# Design review: a nanobody against a MoaD/ThiS family protein

The target is a MoaD/ThiS family protein from Desulfofustis sp.

Target sequence: MNVDVTLFPPLRENRFSKSAVTLADSATVQSLLDKLMIDREQVESIYVNGREASFDQRLHAGDRITFLPFIGGG

Starting nanobody, numbered sequentially along the chain: QVQLQESGGGLVQAGGSLRLSCAASGSTSNILETGWYRQAPGKQRELVAAIFKGGSTYYANSVKGRFTISRDNAANTVYLQMNSLKPEDTAVYYCNVKRLLEDGPIPDYWGQGTQVTVSS

Backbone model:
């Protein structure tokens, strides 16, 4: 399935600002982070379709995902 | 609809300071990120600093330790304090706002820009 991902600095560096990402049909937010090679410690907040979400939230085709970066522990 | 108005640009000698302001009006709910970008002649627009909804800040390496972004939520205004200015900081500085929407992609809003000129 494909989901639409928007990234902000520093998460977008050496990646992308906006892209479709292909995931398995049973994927979660954590699955997306793993594919992008983003550690969950780099993430302060998760938004799926404009609503705050958790790492365990299951994703569906056409979902719009963005992450706010954690900047303070590194 | 978000309208952005930048101010505080000008001419300053190297080593000097300026404070830029970005005042937002209109539909200012659910602002996810406010960023300052700059564009020098013949160069691509680059991100300088950003402040996120939760208060975290990001700085480009070229300005870390010299520039500070801050936000006044009561005034819907974001500031860029620029210290120890160098001629290479000369550019038009743009404010950018990204809003979070439940029913669409994240829209971008841009100001018209303010000129910063740093003389040697």
């Amino acid at each position: 399935m494909n989901v639409d991902v928007t990234l902000f600095p520093p998460l977008r560096e050496n990646r992308f600002s906006k892209s479709a990402v292909t995931l398995a049909d049973s994927a979660t937010v954590q699955s997306l982070l793993d594919k992008l090679m983003i550690d969950r410690e780099q993430v302060e907040s998760i938004y799926v379709n404009g609503r705050e979400a958790s790492f365990d939230q299951r994703l569906h085709a056409g979902d719009r995902i963005t992450f706010l970066p954690f900047i303070g522990g590194g | 609809q978000v309208q952005l108005q930048e101010s505080g640009g000008g001419l300053v000698q190297a080593g000097g300071s300026l404070r830029l302001s970005c005042a937002a009006s209109g539909s200012t709910s659910n602002i996810l990120e406010t960023g300052w970008y700059r564009q020098a002649p013949g160069k691509q627009r680059e991100l300088v600093a950003a402040i996120f909804k939760g208060g975290s800040t990001y700085y480009a390496n070229s300005v870390k330790g010299r520039f500070t972004i801050s936000r006044d939520n009561a005034a819907n205004t974001v500031y860029l304090q620029m210290n120890s200015l160098k001629p290479e900081d000369t550019a038009v500085y743009y404010c950018n706002v990204k809003r979070l929407l439940e029913d669409g992609p994240i829209p971008d809003y841009w100001g018209q820009g303010t000129q910063v000129t740093v003389s040697s």

All structures and binding outcomes here are computed predictions, not experimental measurements.

## 1. L32F+E102L+D103Y

Binder L32, in CDR1, rests against target F8, Y47 and L68. In CDR3, E102 meets target G50, forms a salt bridge with R51 and makes a backbone hydrogen bond to R64, which binder D103 grazes. With these mutations, the binder is predicted to bind far less strongly.

No reliable pose emerges. Crowding at position 32 or the loss of acidic groups near the target's arginines could be responsible. The starting nanobody remains the parent sequence.

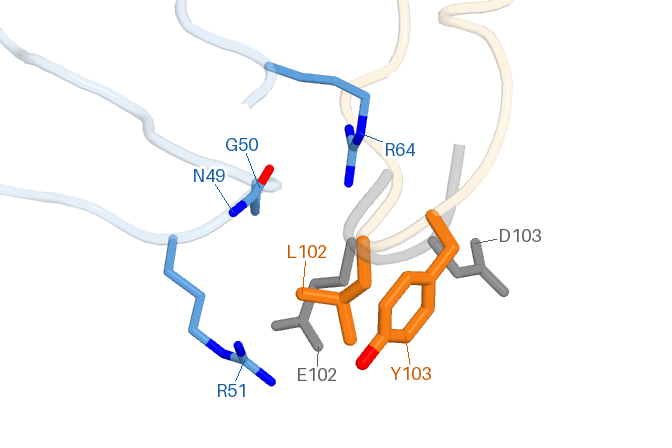
E102L+D103Y laid onto the parent's pose, with old side chains gray, new ones orange and target N49, G50, R51 and R64 blue. In every panel, a dashed line is a polar contact in that particular model; the text follows the consensus of the predictions, so the two can differ.

## 2. F52Y+L101V+D103G

Binder F52, in CDR2, lies against target F8, P69 and I71, while binder L101 makes a backbone hydrogen bond to target R64, which D103 skims. Set against the parent sequence, this variant is a weaker predicted binder.

Y52 keeps the ring's contacts and adds a hydrogen bond to the backbone of target P9. V101 loses the R64 bond, and G103 makes only glancing contact. The CDR3 loss may outweigh the new bond, but the mutations cannot be judged separately.

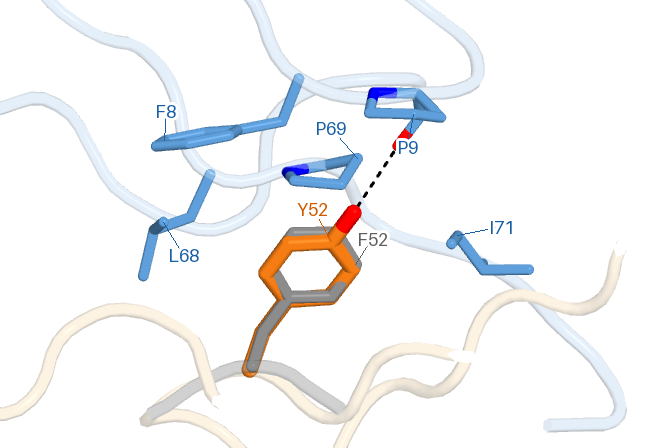
F52Y with target F8, P9, L68, P69 and I71.

## 3. T34V+S56A+P105G

Binder T34 has no lasting target contact, S56 hydrogen-bonds to target E44, and P105 brushes target R64. Following these mutations, the modelled complex is far more stable, and the design becomes the parent sequence.

V34 stays off the interface, and A56 only grazes target P69 and I71. Near G105, the CDR3 contacts shift: binder D103 gains a salt bridge and a backbone hydrogen bond with target R64, while L101 loses its bond and E102 loosens from target G50 and R51. Glycine's flexibility may let the loop settle better, although P105G is not tested alone.

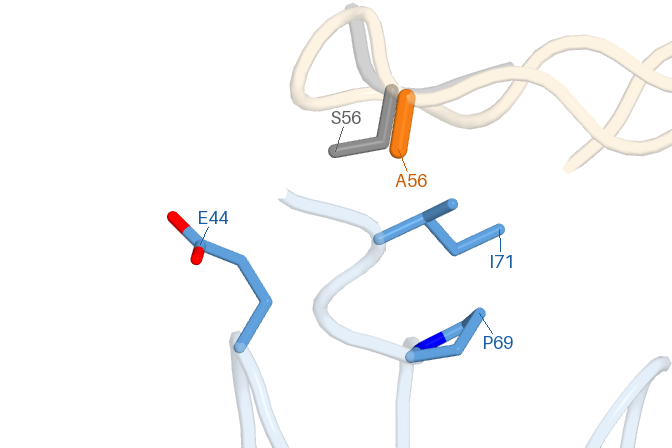
S56A with target E44, P69 and I71.

## 4. V34E+A56S+E102S

Binder V34 makes no steady contact, A56 lightly touches target P69 and I71, and E102 skims target N49 and G50. Mutated this way, the binder is expected to bind about as strongly.

S56 rests on target I71, E34 and S102 remain peripheral, and binder I106 reaches target F8. The mutated positions appear tolerant, which suggests that neither V34 nor A56 is essential to the previous gain. The parent sequence is kept.

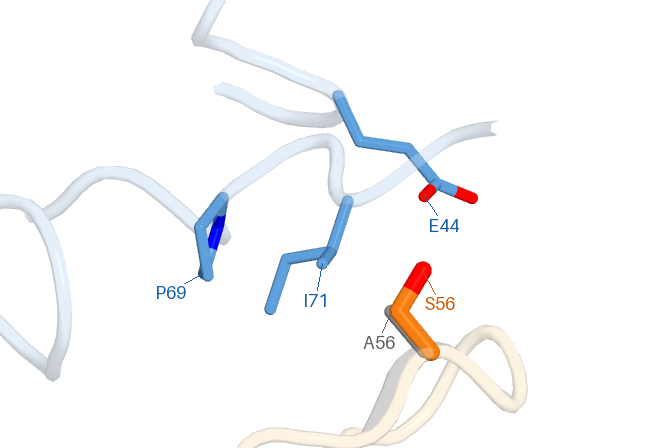
A56S with target E44, P69 and I71.

## 5. F52M

The ring of binder F52 sits among target F8, P9, P69 and I71. Compared with the parent sequence, F52M is predicted to be a far weaker binder.

Methionine retains only F8 and P69. Binder L32 also loses target Y47, and binder Y58 shifts its packing from target P10 to E13. A flexible chain probably cannot fill this hydrophobic site as a broad, rigid ring does.

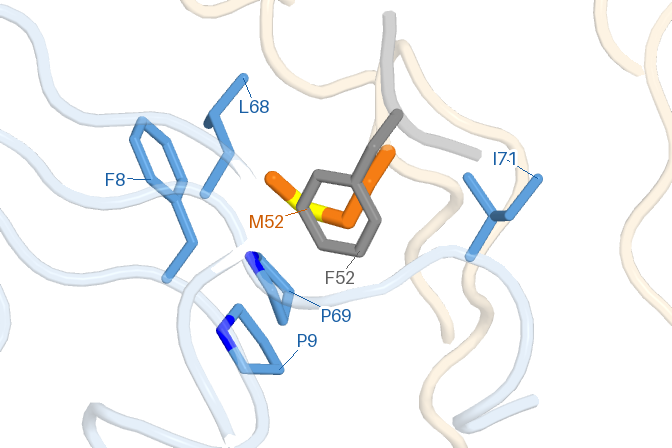
F52M with target F8, P9, L68, P69 and I71.

## 6. D103E

Binder D103 holds target R64 through a salt bridge and a backbone hydrogen bond. After D103E, the computed complex is about equally stable.

Glutamate keeps the salt bridge but loses the backbone bond, suggesting that charge matters more here than exact reach. The parent sequence retains D103.

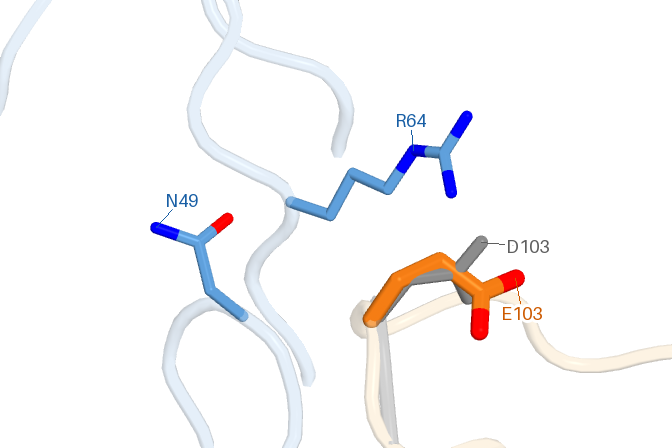
D103E with target N49 and R64.

## 7. I106L

Binder I106, in CDR3, lies on target strand residues T6 and T66 and makes a backbone hydrogen bond to K18. With I106L, the nanobody is predicted to bind about as strongly.

Leucine keeps both threonines and adds target F8, but gives up the K18 bond. These changes may offset each other, and the mutation is not carried forward.

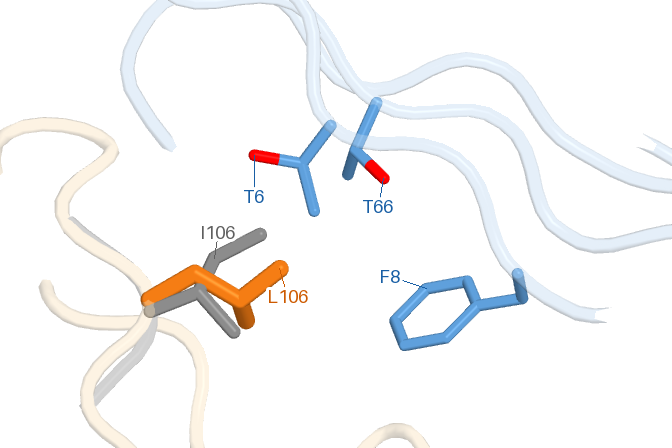
I106L with target T6, F8 and T66.

## 8. L32V

Binder L32 spans target F8, Y47 and L68. The L32V variant is modelled as a weaker binder than the parent sequence.

Valine reaches only L68. It is probably too short to cover this hydrophobic patch, and a new contact between binder I106 and target F8 apparently does not compensate.

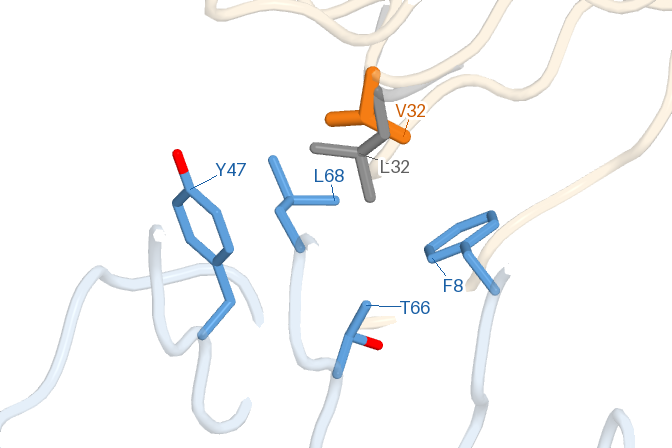
L32V with target F8, Y47, T66 and L68.

## 9. D103S+G104Q+I106T

Binder D103 pairs with target R64, G104 skims target N49, G50 and R64, and I106 engages target T6, T66 and K18. Following these mutations, the predicted complex is far less stable.

The binder cannot be placed with confidence. Lost charge, added bulk at the glycine and a more polar residue at 106 are all plausible causes.

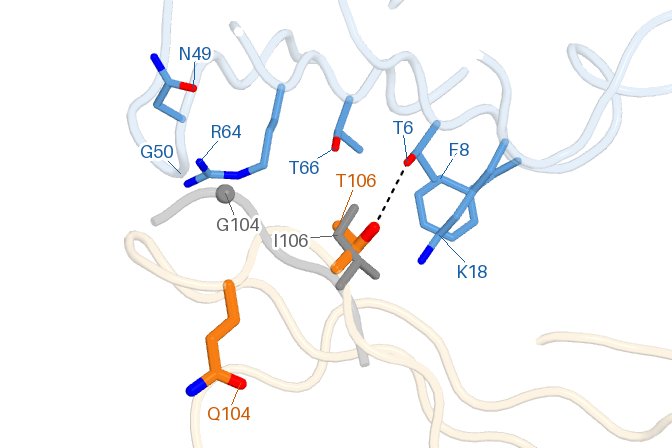
G104Q+I106T with target T6, F8, K18, N49, G50, R64 and T66.

## 10. G104V

Binder G104 has only light contact with target N49, G50 and R64. If it becomes valine, the nanobody is expected to bind far less strongly.

V104 finds no steady contact, and the backbone hydrogen bonds from binder D103 to target R64 and from binder I106 to target K18 disappear. Glycine likely permits a loop shape that branched valine resists, so a residue can matter while touching little.

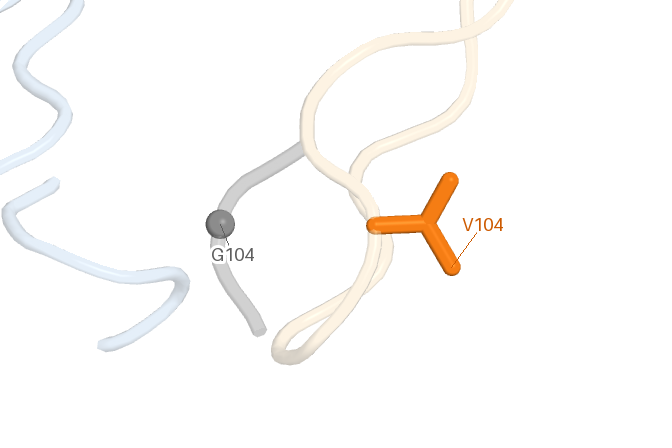
G104V, with the old binder laid onto the new pose.

## 11. L100D

Binder L100, in CDR3, leans on target Y47 and G50. Against the parent sequence, L100D is a far weaker predicted binder.

There is no dependable pose to inspect. Aspartate presumably removes nonpolar packing against the tyrosine and introduces a charge that is costly to shield from water.

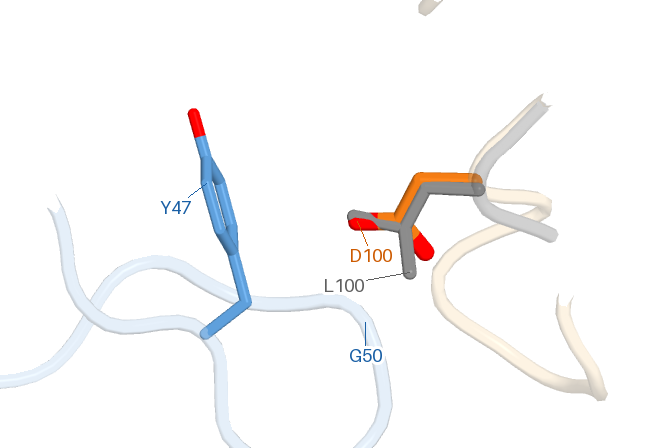
L100D laid onto the parent's pose, with target Y47 and G50.

## 12. I106V

Binder I106 contacts target T6 and T66, with a backbone hydrogen bond to K18. Following I106V, the modelled complex is more stable, and this design becomes the parent sequence.

Valine keeps T6 and the K18 bond but no longer rests on T66. A smaller branched side chain may fit more easily, though the contacts alone do not explain the gain.

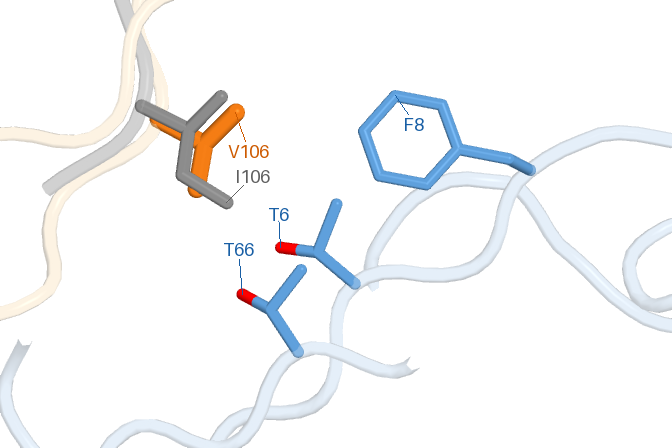
I106V with target T6, F8 and T66.

## 13. F52Y+A56V+G104D

Binder F52 sits against target F8, P69 and I71, A56 grazes that same I71, and G104 skims target N49, G50, R64 and T66. With these mutations, predicted binding is far weaker.

No trustworthy pose results. Design 10 makes the loss of G104 a reasonable suspect, but extra bulk in CDR2 may also contribute.

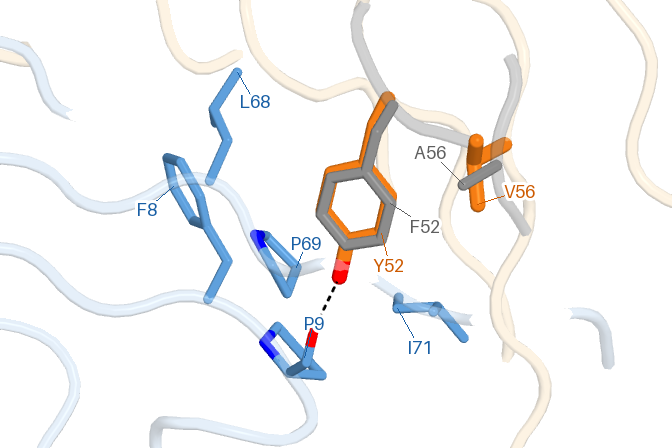
F52Y+A56V with target F8, P9, L68, P69 and I71.

## 14. G54Y

Binder G54, in CDR2, has no persistent contact with the target. The G54Y variant is predicted to be a stronger binder than the parent sequence, and replaces it.

Tyrosine lies against target L68 and hydrogen-bonds to target Y47 and E52. It probably helps by extending the interface, with its ring covering nonpolar surface and its hydroxyl reaching polar partners.

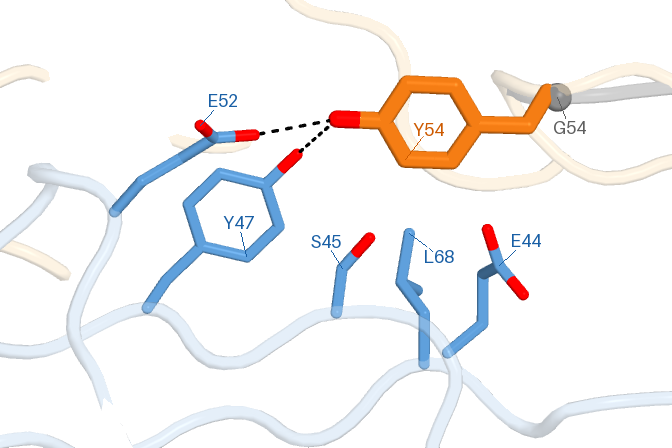
G54Y with target E44, S45, Y47, E52 and L68.

## 15. L32D

Binder L32 still covers target F8, Y47 and L68. After L32D, the computed complex is far less stable.

The pose becomes uncertain. A charge is likely unwelcome on this hydrophobic patch and, together with L32V, the result suggests that the position needs both reach and nonpolar character.

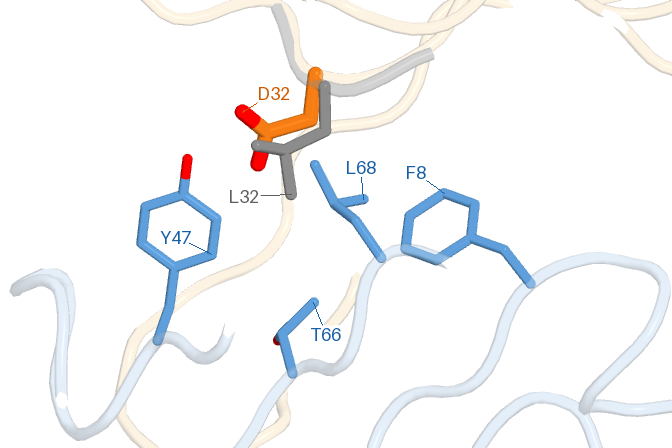
L32D laid onto the parent's pose, with target F8, Y47, T66 and L68.

## 16. E33L+F52L+K53I

Binder E33 and F52 both touch target F8, F52 also meets target P69 and I71, and K53 brushes target Y47 and L68. So mutated, the binder is expected to bind far less strongly.

L33 keeps F8, but L52 holds only P69, and I53 merely grazes L68. Binder L32, Y54 and Y58 lose contacts with target Y47, E52 and P10, respectively. The resemblance to F52M points to the missing ring, without clearing the other mutations.

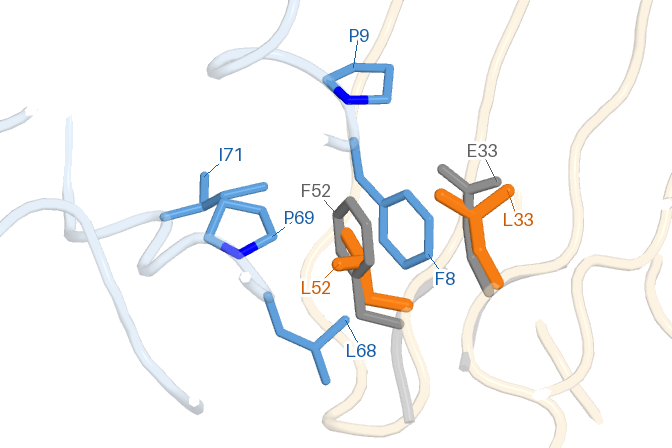
E33L+F52L with target F8, P9, L68, P69 and I71.

## 17. T57S

Binder T57, in CDR2, only just reaches target I71. Set against the parent sequence, T57S is a roughly equivalent binder in the prediction, and is not adopted.

Serine keeps the same light contact, so the methyl group seems dispensable. Binder Y54 trades its bonds to target Y47 and E52 for packing against E44 and a hydrogen bond to the P69 backbone, suggesting that it has alternative placements.

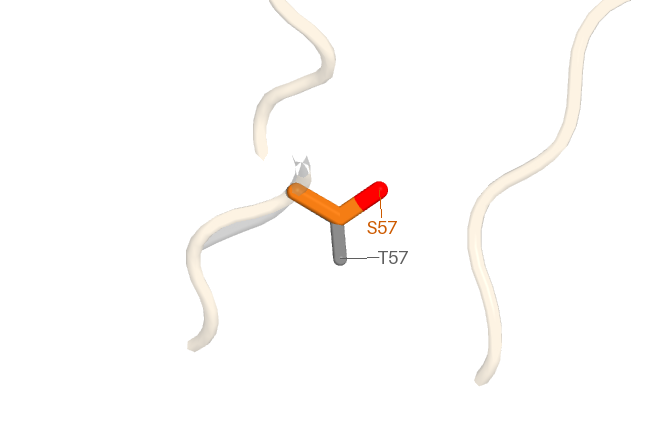
Close-up of T57S on the binder.

## The best design and what the target favors

Design 14 is the best overall. It carries T34V+G54Y+S56A+P105G+I106V, has a confidently modelled interface, and is predicted to bind far more strongly than the starting nanobody.

Final sequence: QVQLQESGGGLVQAGGSLRLSCAASGSTSNILEVGWYRQAPGKQRELVAAIFKYGATYYANSVKGRFTISRDNAANTVYLQMNSLKPEDTAVYYCNVKRLLEDGGVPDYWGQGTQVTVSS

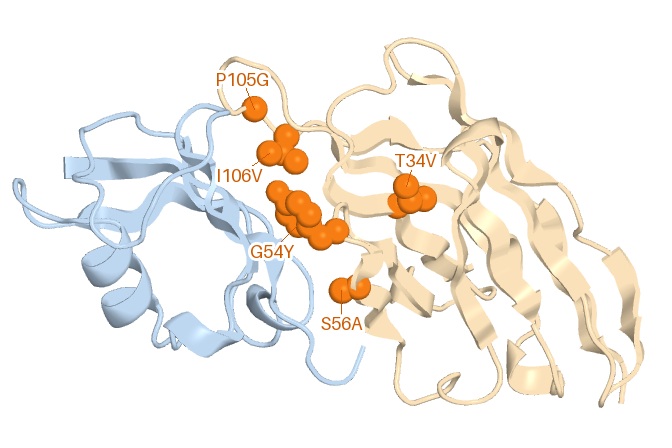
The final complex, with the target pale blue, the binder pale orange and side chains that differ from the start as orange spheres.

The predictions favor hydrophobic coverage of target F8, Y47, L68, P69 and I71, carried by leucines at binder positions 32 and 100 and phenylalanine at 52. Tyrosine at 54 extends that surface and adds hydrogen bonds. Binder Y37, L47, Y58, K98 and D108 also contact the target, but their preferences are untested.

In CDR3, they favor an acidic residue at 103 facing target R64, glycine at 104, valine at 106 and possibly glycine at 105. Binder positions 34, 56, 57 and 102 appear to accept some variation. The changes to avoid are shortening L32, placing aspartate at 32 or 100, exchanging the F52 ring for an aliphatic chain, and adding bulk at G104.